Researcher: The starting design is an antibody Fv against a STAS/SEC14 domain-containing protein from Colwelliaceae.

Target: MGEHGTYSVLLEGELLNINLSGMFNDLATNSLCQLIEAQIESLNGQRFFILLNCIDYQGSTPEAHDISNQHALWLKQQNCVASAIVYKQNFYFNIAKSQQPALSKSKKRKEFFNMQAAKGWLVSLF

Starting design: VH: QVQLVQSGAEVKKPGASVKVSCKAFGYTFTSYFMHWVRQAPGQGLEWVGWIRPYDGRTNYAQKFQGRVTMTRDTSISTAYMELSRLRSDDTAVYYCARPGKNELPLDIWGQGTMVTVSS VL: DIQMTQSPSSVSASVGDRVTIACRASESIDNDLNWYQQRPGKAPQLLIYAASTLESGVPSRFSGSGSGTDFTLTINSLQPEDFATYYCQQDYLSPQTFGGGTKLEIK

Co-folded model of the target and the binder:
Amino acid sequence: MGEHGTYSVLLEGELLNINLSGMFNDLATNSLCQLIEAQIESLNGQRFFILLNCIDYQGSTPEAHDISNQHALWLKQQNCVASAIVYKQNFYFNIAKSQQPALSKSKKRKEFFNMQAAKGWLVSLF
Amino acid sequence: QVQLVQSGAEVKKPGASVKVSCKAFGYTFTSYFMHWVRQAPGQGLEWVGWIRPYDGRTNYAQKFQGRVTMTRDTSISTAYMELSRLRSDDTAVYYCARPGKNELPLDIWGQGTMVTVSS
Amino acid sequence: DIQMTQSPSSVSASVGDRVTIACRASESIDNDLNWYQQRPGKAPQLLIYAASTLESGVPSRFSGSGSGTDFTLTINSLQPEDFATYYCQQDYLSPQTFGGGTKLEIK
């Protein structure tokens, strides 16, 4: 079975930009988490921020959630100062909290419904 | 009932290697990290590292880098820690320990495995 | 790495006493501080996590407090089973680290 769900990960200075689209299975989620972990490790303990774009995110399988939750536990011990997560509003209000992707963990975490507001908030914390 | 059962005591000479096992019962093995912590006689607790059984990713304390290898066999829900080029100061009880699901505190501990390194 | 310093290294006390054990982190760890109890010849057991939350089954005479760099474990009205060694541990940043331990002995 191949990967389901598409993503991009881009580290720009201290800002880790993550974009998710579609429905994620375990294979795609594992590949995504490995890429995120490699990017964070390249910082050698330097602080960073996460901007997680979930506007086109449509959910994950139970196996995928198990992987992302373990990634989040790993992430909790990394030097992430703040994370902003952006959802499509109707998706956010229609899903259980356990169905949200566990791809960010930080001392300050805030949820948004548009990218501009999310990025503005993170930049204000630089 | 959730528990961790470790292999029996080992006596080794300096320069040898030891491999300690930790068999998990009562939970989904691949959903939890497994940590290894050691304690020399009369001394405090020292973190050795962890393994993530899902993908086998490891993280080792710097002191053990290059001498420790952590592996697992998911078909028998067992984690392993191998320590090579043993020295007398590696004499310790070695514990495996599991955190809670999606948690960091170590809430389940194995009974410990005494490894004695002596000439 | 974040260094954890416990004090005192040992304490002598009597049953019924109140005991306080200190733990200091070399940099802020918010409230990501755990306490473990180790009775002689036994594996450690999780006692308190997140600085102040008691693990299930832990008697209420145990309490934890603090945030940032300074933390305390308090045992009210010591019982015979409380004579053990206590370890703090941070899980705020990798690698997680333990304090050196505090041995609580009967006077």
């Amino acid at each position: 079975m191949g990967e389901h769900g598409t993503y991009s990960v881009l580290l720009e200075g201290e800002l880790l930009n993550i974009n998710l689209s579609g429905m994620f299975n375990d294979l795609a989620t594992n590949s995504l988490c490995q890429l995120i972990e490699a990017q964070i490790e390249s910082l050698n303990g330097q602080r960073f921020f996460i901007l997680l774009n979930c506007i086109d995110y449509q959910g994950s399988t139970p196996e995928a959630h198990d992987i992302s939750n373990q990634h989040a536990l790993w992430l909790k011990q990394q030097n992430c100062v703040a994370s902003a997560i952006v959802y499509k509003q109707n998706f956010y209000f229609n899903i259980a909290k356990s169905q949200q992707p566990a791809l960010s963990k930080s001392k300050k975490r805030k949820e948004f419904f548009n990218m501009q507001a999310a990025k503005g908030w993170l930049v204000s914390l630089f | 009932q959730v528990q961790l059962v470790q292999s029996g005591a080992e006596v080794k000479k300096p320069g040898a290697s030891v491999k300690v096992s930790c068999k998990a019962f009562g939970y989904t093995f691949t959903s939890y990290f497994m940590h290894w912590v050691r304690q020399a006689p009369g001394q405090g607790l020292e973190w050795v590292g962890w393994i993530r059984p899902y993908d086998g990713r490891t993280n080792y304390a710097q002191k053990f880098q290059g001498r420790v290898t952590m592996t697992r066999d998911t078909s028998i829900s067992t984690a392993y820690m191998e320590l090579s080029r043993l020295r007398s100061d590696d004499t310790a009880v070695y514990y495996c320990a599991r955190p809670g699901k999606n948690e960091l505190p170590l809430d389940i501990w194995g009974q410990g495995t005494m490894v004695t390194v002596s000439s | 790495d974040i260094q954890m310093t416990q004090s005192p290294s040992s304490v002598s006390a009597s049953v019924g006493d109140r005991v306080t054990i200190a733990c200091r982190a070399s940099e802020s760890i918010d409230n990501d501080l755990n306490w473990y109890q180790q009775r002689p010849g036994k594996a450690p057991q999780l006692l308190i996590y997140a600085a102040s939350t008691l693990e299930s089954g832990v008697p209420s005479r145990f309490s934890g407090s603090g945030s940032g760099t300074d933390f305390t474990l308090t045992i009210n009205s010591l019982q015979p089973e409380d004579f053990a060694t206590y370890y703090c541990q941070q899980d705020y940043l990798s690698p997680q680290t333990f304090g050196g331990g505090t041995k609580l002995e009967i006077k």

How does it sit?

Modeller: Mostly against helices. The structures and binding changes here are computational predictions, not observations. Numbering is sequential along each chain; binder residues are marked heavy or light, and all others are the target's.

Heavy R52 and heavy R57 form salt bridges with E37, the latter also reaching E41, while heavy K101 pairs with D66. Heavy F33, heavy W50, heavy Y54 and heavy L104 cover a patch including I67, Q70, L73 and W74. Light CDR3 hydrogen-bonds to Q77.

Researcher: The first mutant combines heavy R57K, at that acidic pair, with heavy L106F, where leucine has no steady contact, and light Q96R, where glutamine grazes Q77. Is binding lost?

Modeller: Yes, predicted binding declines sharply. The lysine keeps both salt bridges and meets W74, and light R96 hydrogen-bonds to Q77. But the pose shifts, trading contacts at D66, I67 and Q70 for others at W74 and Q77. The bulkier replacements may be displacing the binder.

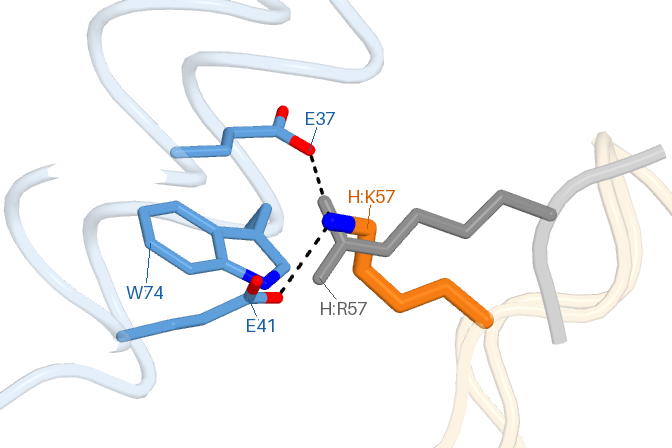
Heavy R57K beside target E37, E41 and W74, with the old side chain gray, the new one orange and target residues blue. Each close-up shows one of several predicted models, with close polar atoms joined by dashes; the discussion ignores those that don't recur across predictions.

Researcher: Does heavy R57K alone, replacing the arginine that bridges E37 and E41, make the binder stickier?

Modeller: Yes, it is predicted to be stickier, and becomes the best design so far. Lysine keeps both bridges and adds packing against W74, which probably outweighs the lost bridge between heavy K101 and D66. The previous decline therefore points to one or both accompanying mutations.

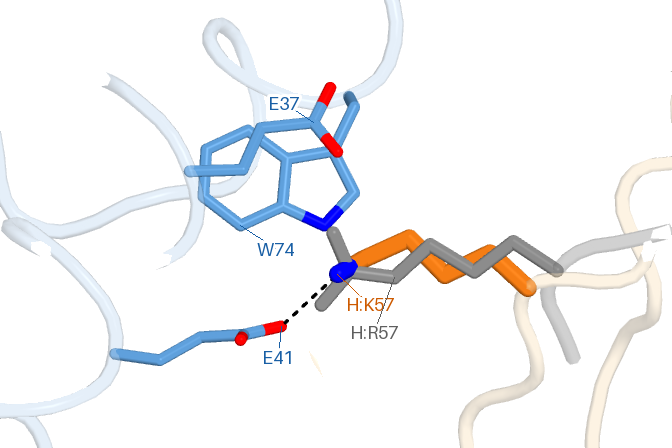
Heavy R57K with target E37, E41 and W74.

Researcher: On that design, heavy S31 brushes D66 and Q70, heavy R52 pairs with E37, and heavy N102 rests on N69. Any benefit from heavy S31M, heavy R52G and heavy N102T?

Modeller: None; they are a large predicted liability. Methionine lies against D66 and threonine against P101, but glycine loses the E37 bridge, and heavy K57 leaves W74. The missing charge pair is a plausible cause, though it isn't isolated.

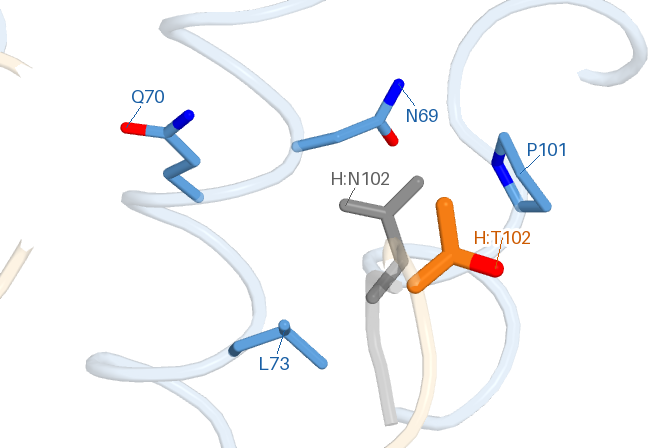
Heavy N102T with target N69, Q70, L73 and P101.

Researcher: Heavy K57 contacts E37, E41 and W74, heavy P99 has no steady partner, and light Q96 grazes Q77. Do heavy K57R, heavy P99M and light Q96M reduce the hold?

Modeller: Yes, the modelled hold is greatly reduced, and no reliable pose emerges. The starting design accommodates that arginine, so suspicion falls on the methionines, which might disturb the CDR3 loops.

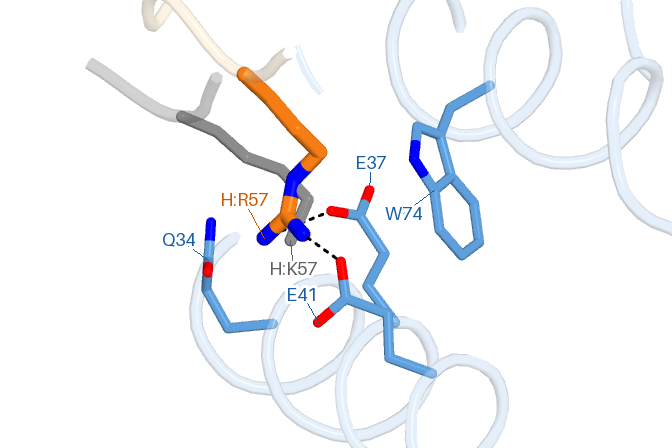
Heavy K57R with target Q34, E37, E41 and W74.

Researcher: Light D91 has a backbone hydrogen bond with Q77. Judge the light D91S mutant: does binding drop?

Modeller: Yes, it drops in the prediction. Serine loses that bond and only skims K76. Heavy L104 also comes off K76, although heavy K101 regains D66. Since the lost bond involves backbone, a small change in loop position may be responsible.

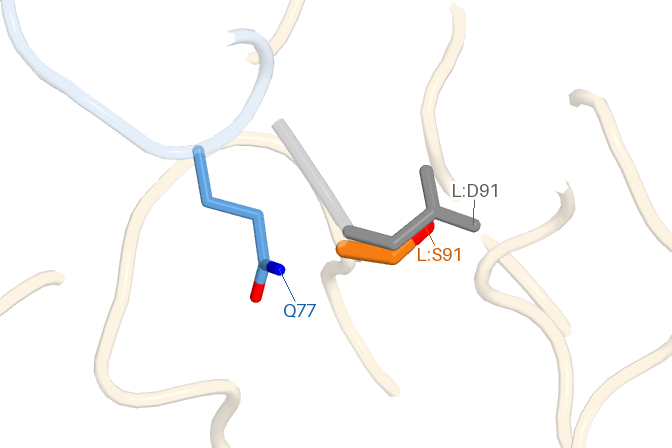
Light D91S with target Q77.

Researcher: Heavy R52 bridges to E37, heavy N102 lies against N69, and light Y92 brushes K76 and Q77. Is binding preserved, improved or reduced following heavy R52S, heavy N102Q and light Y92F?

Modeller: Greatly reduced, by prediction, with no trustworthy pose to read contacts from. Serine cannot replace the arginine's charge, which again suggests the E37 bridge matters, but the other mutations may contribute.

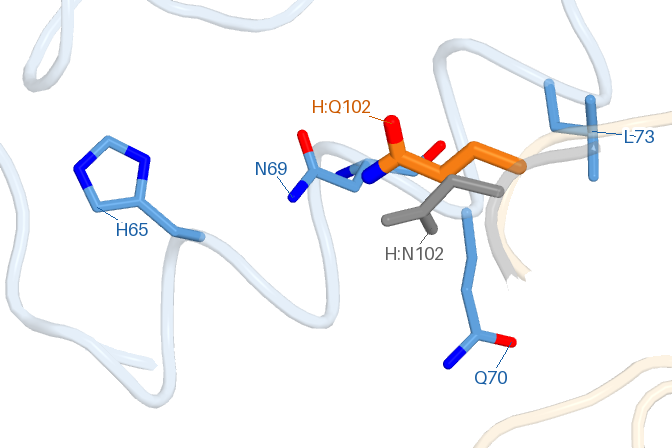
Heavy N102Q, laid onto the earlier design's pose, with target H65, N69, Q70 and L73.

Researcher: Next come heavy R52H, heavy D55H and light S94T. The old residues respectively pair with E37, hydrogen-bond to Q34 and bond backbone to backbone with Q77. Is binding lost?

Modeller: Yes, computed binding declines steeply, and the binder's placement is uncertain. Histidine is shorter than arginine and mostly neutral, so it probably serves E37 poorly. Three mutants lacking heavy R52 now fare badly, each with other mutations aboard.

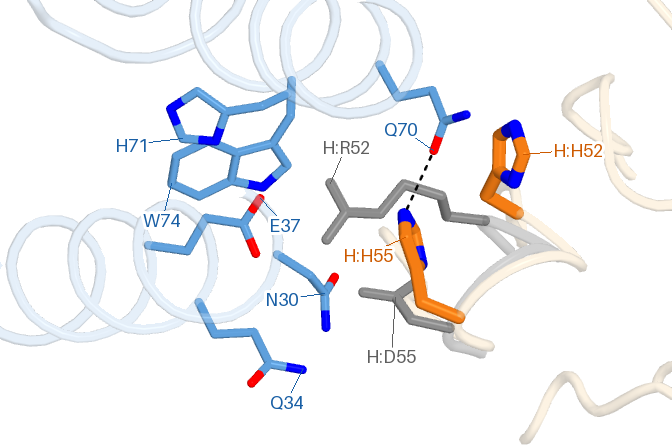
Heavy R52H and heavy D55H with target N30, Q34, E37, Q70, H71 and W74.

Researcher: Heavy W50 sits against W74, heavy L104 against L73, K76 and Q77, and light Q96 just reaches Q77. Do heavy W50L, heavy L104H and light Q96L make the binder stickier?

Modeller: No, it is predicted to be far less sticky, without a dependable pose. Replacing a broad aromatic ring and making a packing leucine polar could both weaken the cover over L73 and W74, though their effects can't be separated.

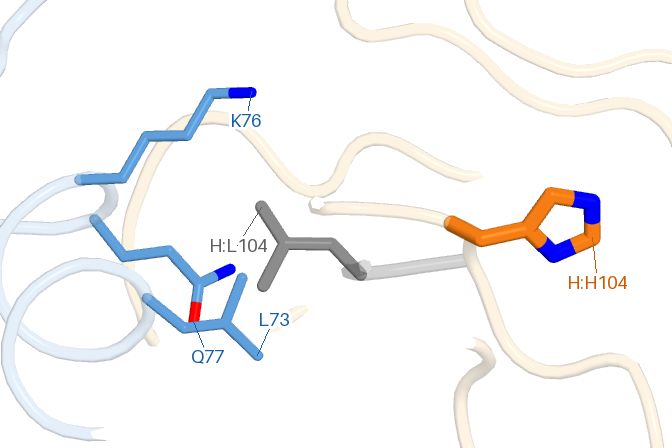
Heavy L104H, laid onto the earlier design's pose, with target L73, K76 and Q77.

Researcher: Heavy S31 only brushes D66 and Q70. Any benefit from heavy S31Y?

Modeller: None; it is a predicted liability. Tyrosine touches the same pair just as faintly, and light L93 loses its packing against Q78. The ring seems to add bulk without finding a surface to cover.

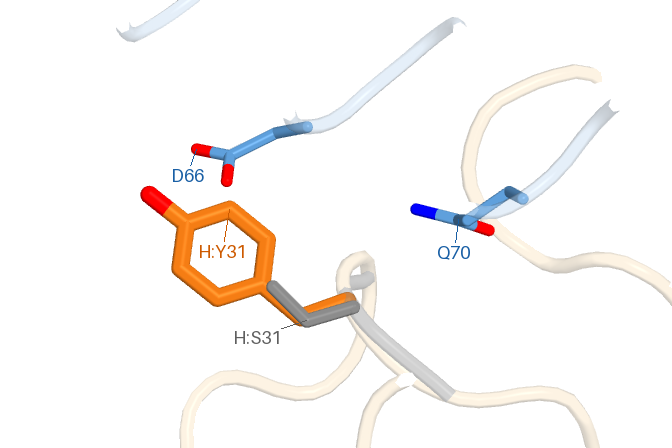
Heavy S31Y with target D66 and Q70.

Researcher: Take heavy S31D at that same serine, heavy Y32F where tyrosine grazes Q70, and light L93V where leucine rests on Q78. Do they reduce the hold?

Modeller: Yes, the expected hold is much reduced. Aspartate only skims Q70, phenylalanine has no steady contact, and valine scarcely reaches Q77 and Q78. Heavy Y54 also leaves I67. Repulsion between the aspartate and D66, along with thinner packing, could explain it.

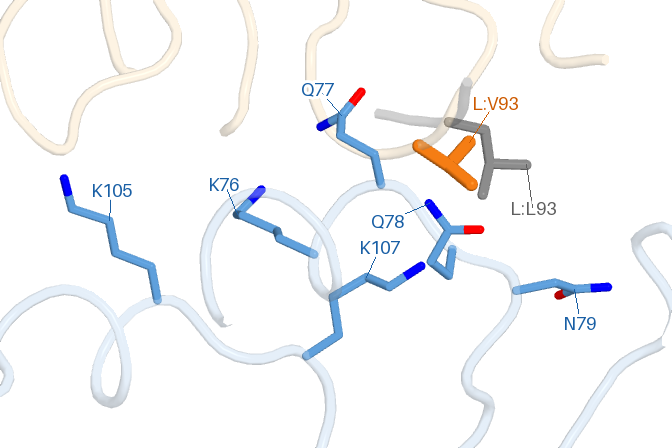
Light L93V with target K76, Q77, Q78, N79, K105 and K107.

Researcher: Judge heavy S31Q with heavy Y54F, where the serine brushes D66 and Q70 and the tyrosine covers I67 and Q70. Does binding drop?

Modeller: Yes, modelled binding drops. Glutamine's contacts remain faint, while phenylalanine keeps I67 but loses Q70. The tyrosine hydroxyl may suit that polar neighbour, but either mutation could carry the cost.

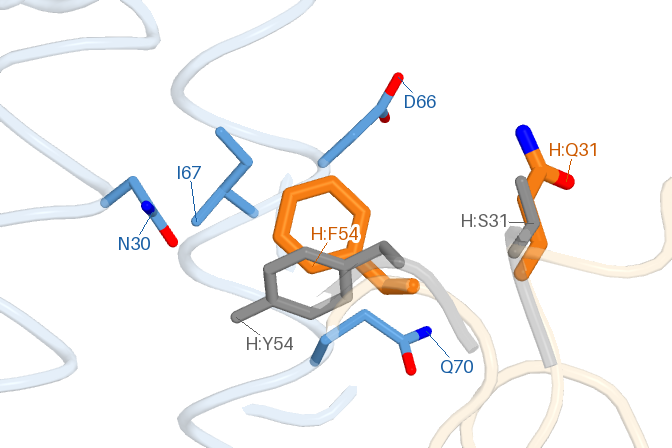
Heavy Y54F and heavy S31Q with target N30, D66, I67 and Q70.

Researcher: Heavy D55 hydrogen-bonds to Q34, light D91 has its backbone bond with Q77, and light Q96 grazes Q77. Is binding preserved, improved or reduced following heavy D55G, light D91T and light Q96T?

Modeller: Roughly preserved in the prediction, so the best design so far still carries only heavy R57K. Both threonines maintain the old contacts. The Q34 bond and light L93's packing on Q78 go, while heavy Y54 gains target N30 and heavy K101 regains D66. These may offset each other, and neither aspartate appears essential.

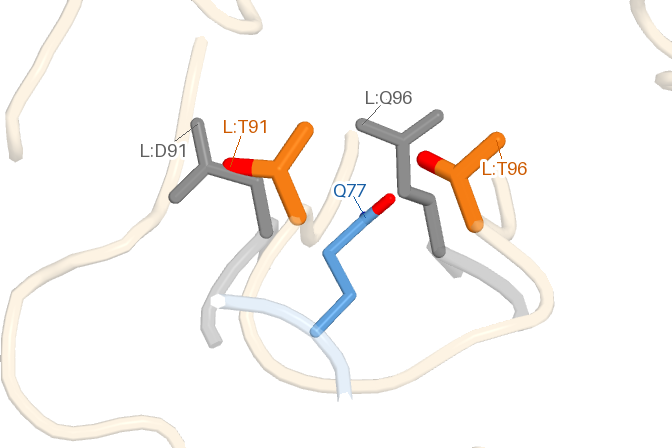
Light D91T and light Q96T with target Q77.

Researcher: Heavy T30 has a backbone hydrogen bond with Q70, and light N31 has no steady contact. Is binding lost with heavy T30N and light N31D?

Modeller: No, predicted binding is gained, and this becomes the best design so far. Heavy N30 keeps the bond, light D31 still lacks a steady partner, and light L93 leaves Q78. These contacts don't explain the gain. Longer-range attraction between the aspartate and target lysines is one possibility.

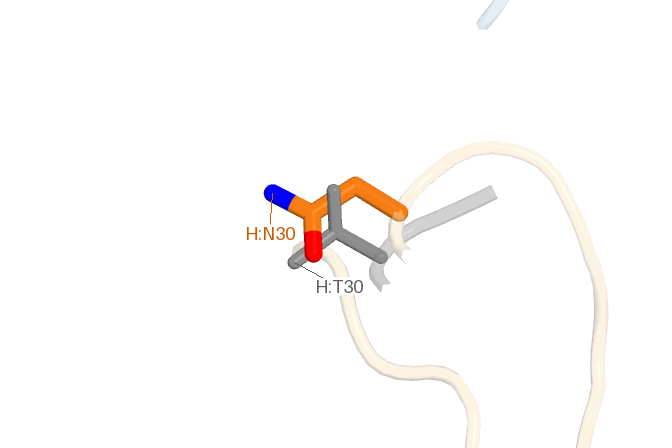
Heavy T30N, with no target residue close enough to draw.

Researcher: In that design, heavy K101 just brushes D66, heavy N102 rests on N69, and heavy P105 has no steady contact. Do heavy K101R, heavy N102D and heavy P105A make it stickier?

Modeller: Yes, stickier by prediction, and all three are kept. Heavy R101 forms a salt bridge with D66 and a backbone hydrogen bond with N69. Heavy D102 lies against P101 and K105, pairing with the lysine's charge, while heavy A105 has no steady contact. Heavy E103 gains a bridge to K76 as light D32 loses one; light Y92 leaves K107, and light S94 loses its Q77 bond. Better charge matching along heavy CDR3 probably outweighs those losses, perhaps helped by removing proline's constraint, but no single mutation can take the credit.

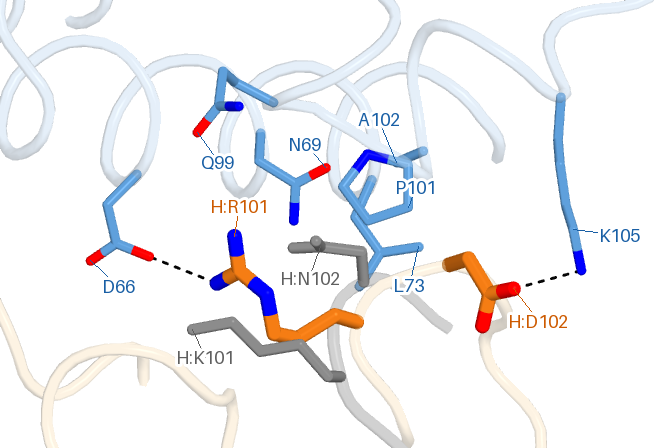
Heavy N102D and heavy K101R with target D66, N69, L73, Q99, P101, A102 and K105.

Researcher: Which design is best overall?

Modeller: That one, combining heavy T30N, heavy R57K, heavy K101R, heavy N102D, heavy P105A and light N31D. It is predicted to bind far better than the start, with a confidently modelled interface in which light D31 now pairs with K107.

Final design: VH: QVQLVQSGAEVKKPGASVKVSCKAFGYTFNSYFMHWVRQAPGQGLEWVGWIRPYDGKTNYAQKFQGRVTMTRDTSISTAYMELSRLRSDDTAVYYCARPGRDELALDIWGQGTMVTVSS VL: DIQMTQSPSSVSASVGDRVTIACRASESIDDDLNWYQQRPGKAPQLLIYAASTLESGVPSRFSGSGSGTDFTLTINSLQPEDFATYYCQQDYLSPQTFGGGTKLEIK

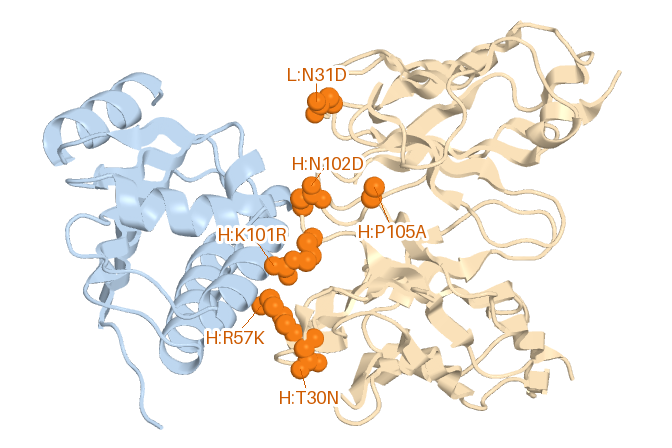
The whole final complex, target pale blue and binder pale orange, with side chains that differ from the start as orange spheres.

Researcher: What does this target want from a binder?

Modeller: The predictions favor matched charges around a hydrophobic centre. Positive side chains suit the acidic sites: heavy R52 at E37, lysine over arginine at heavy 57 for E37 and E41, and heavy R101 at D66. Negative ones suit the lysines: heavy D102 at K105, heavy E103 at K76 and K105, and light D31 at K107.

Between them, the favored design keeps aromatic heavy F33, heavy W50 and heavy Y54, plus aliphatic heavy L104, over I67, Q70, L73 and W74. Backbone hydrogen bonds link heavy 30 with Q70 and light 91 with Q77, and small, polar heavy S31 hydrogen-bonds to D66.

The predictions argue directly against tyrosine at heavy 31 and serine at light 91. Less certainly, because those mutations come in groups, they discourage other replacements of heavy S31, removing heavy R52, thinning the central packing, and putting arginine, methionine or leucine at light 96.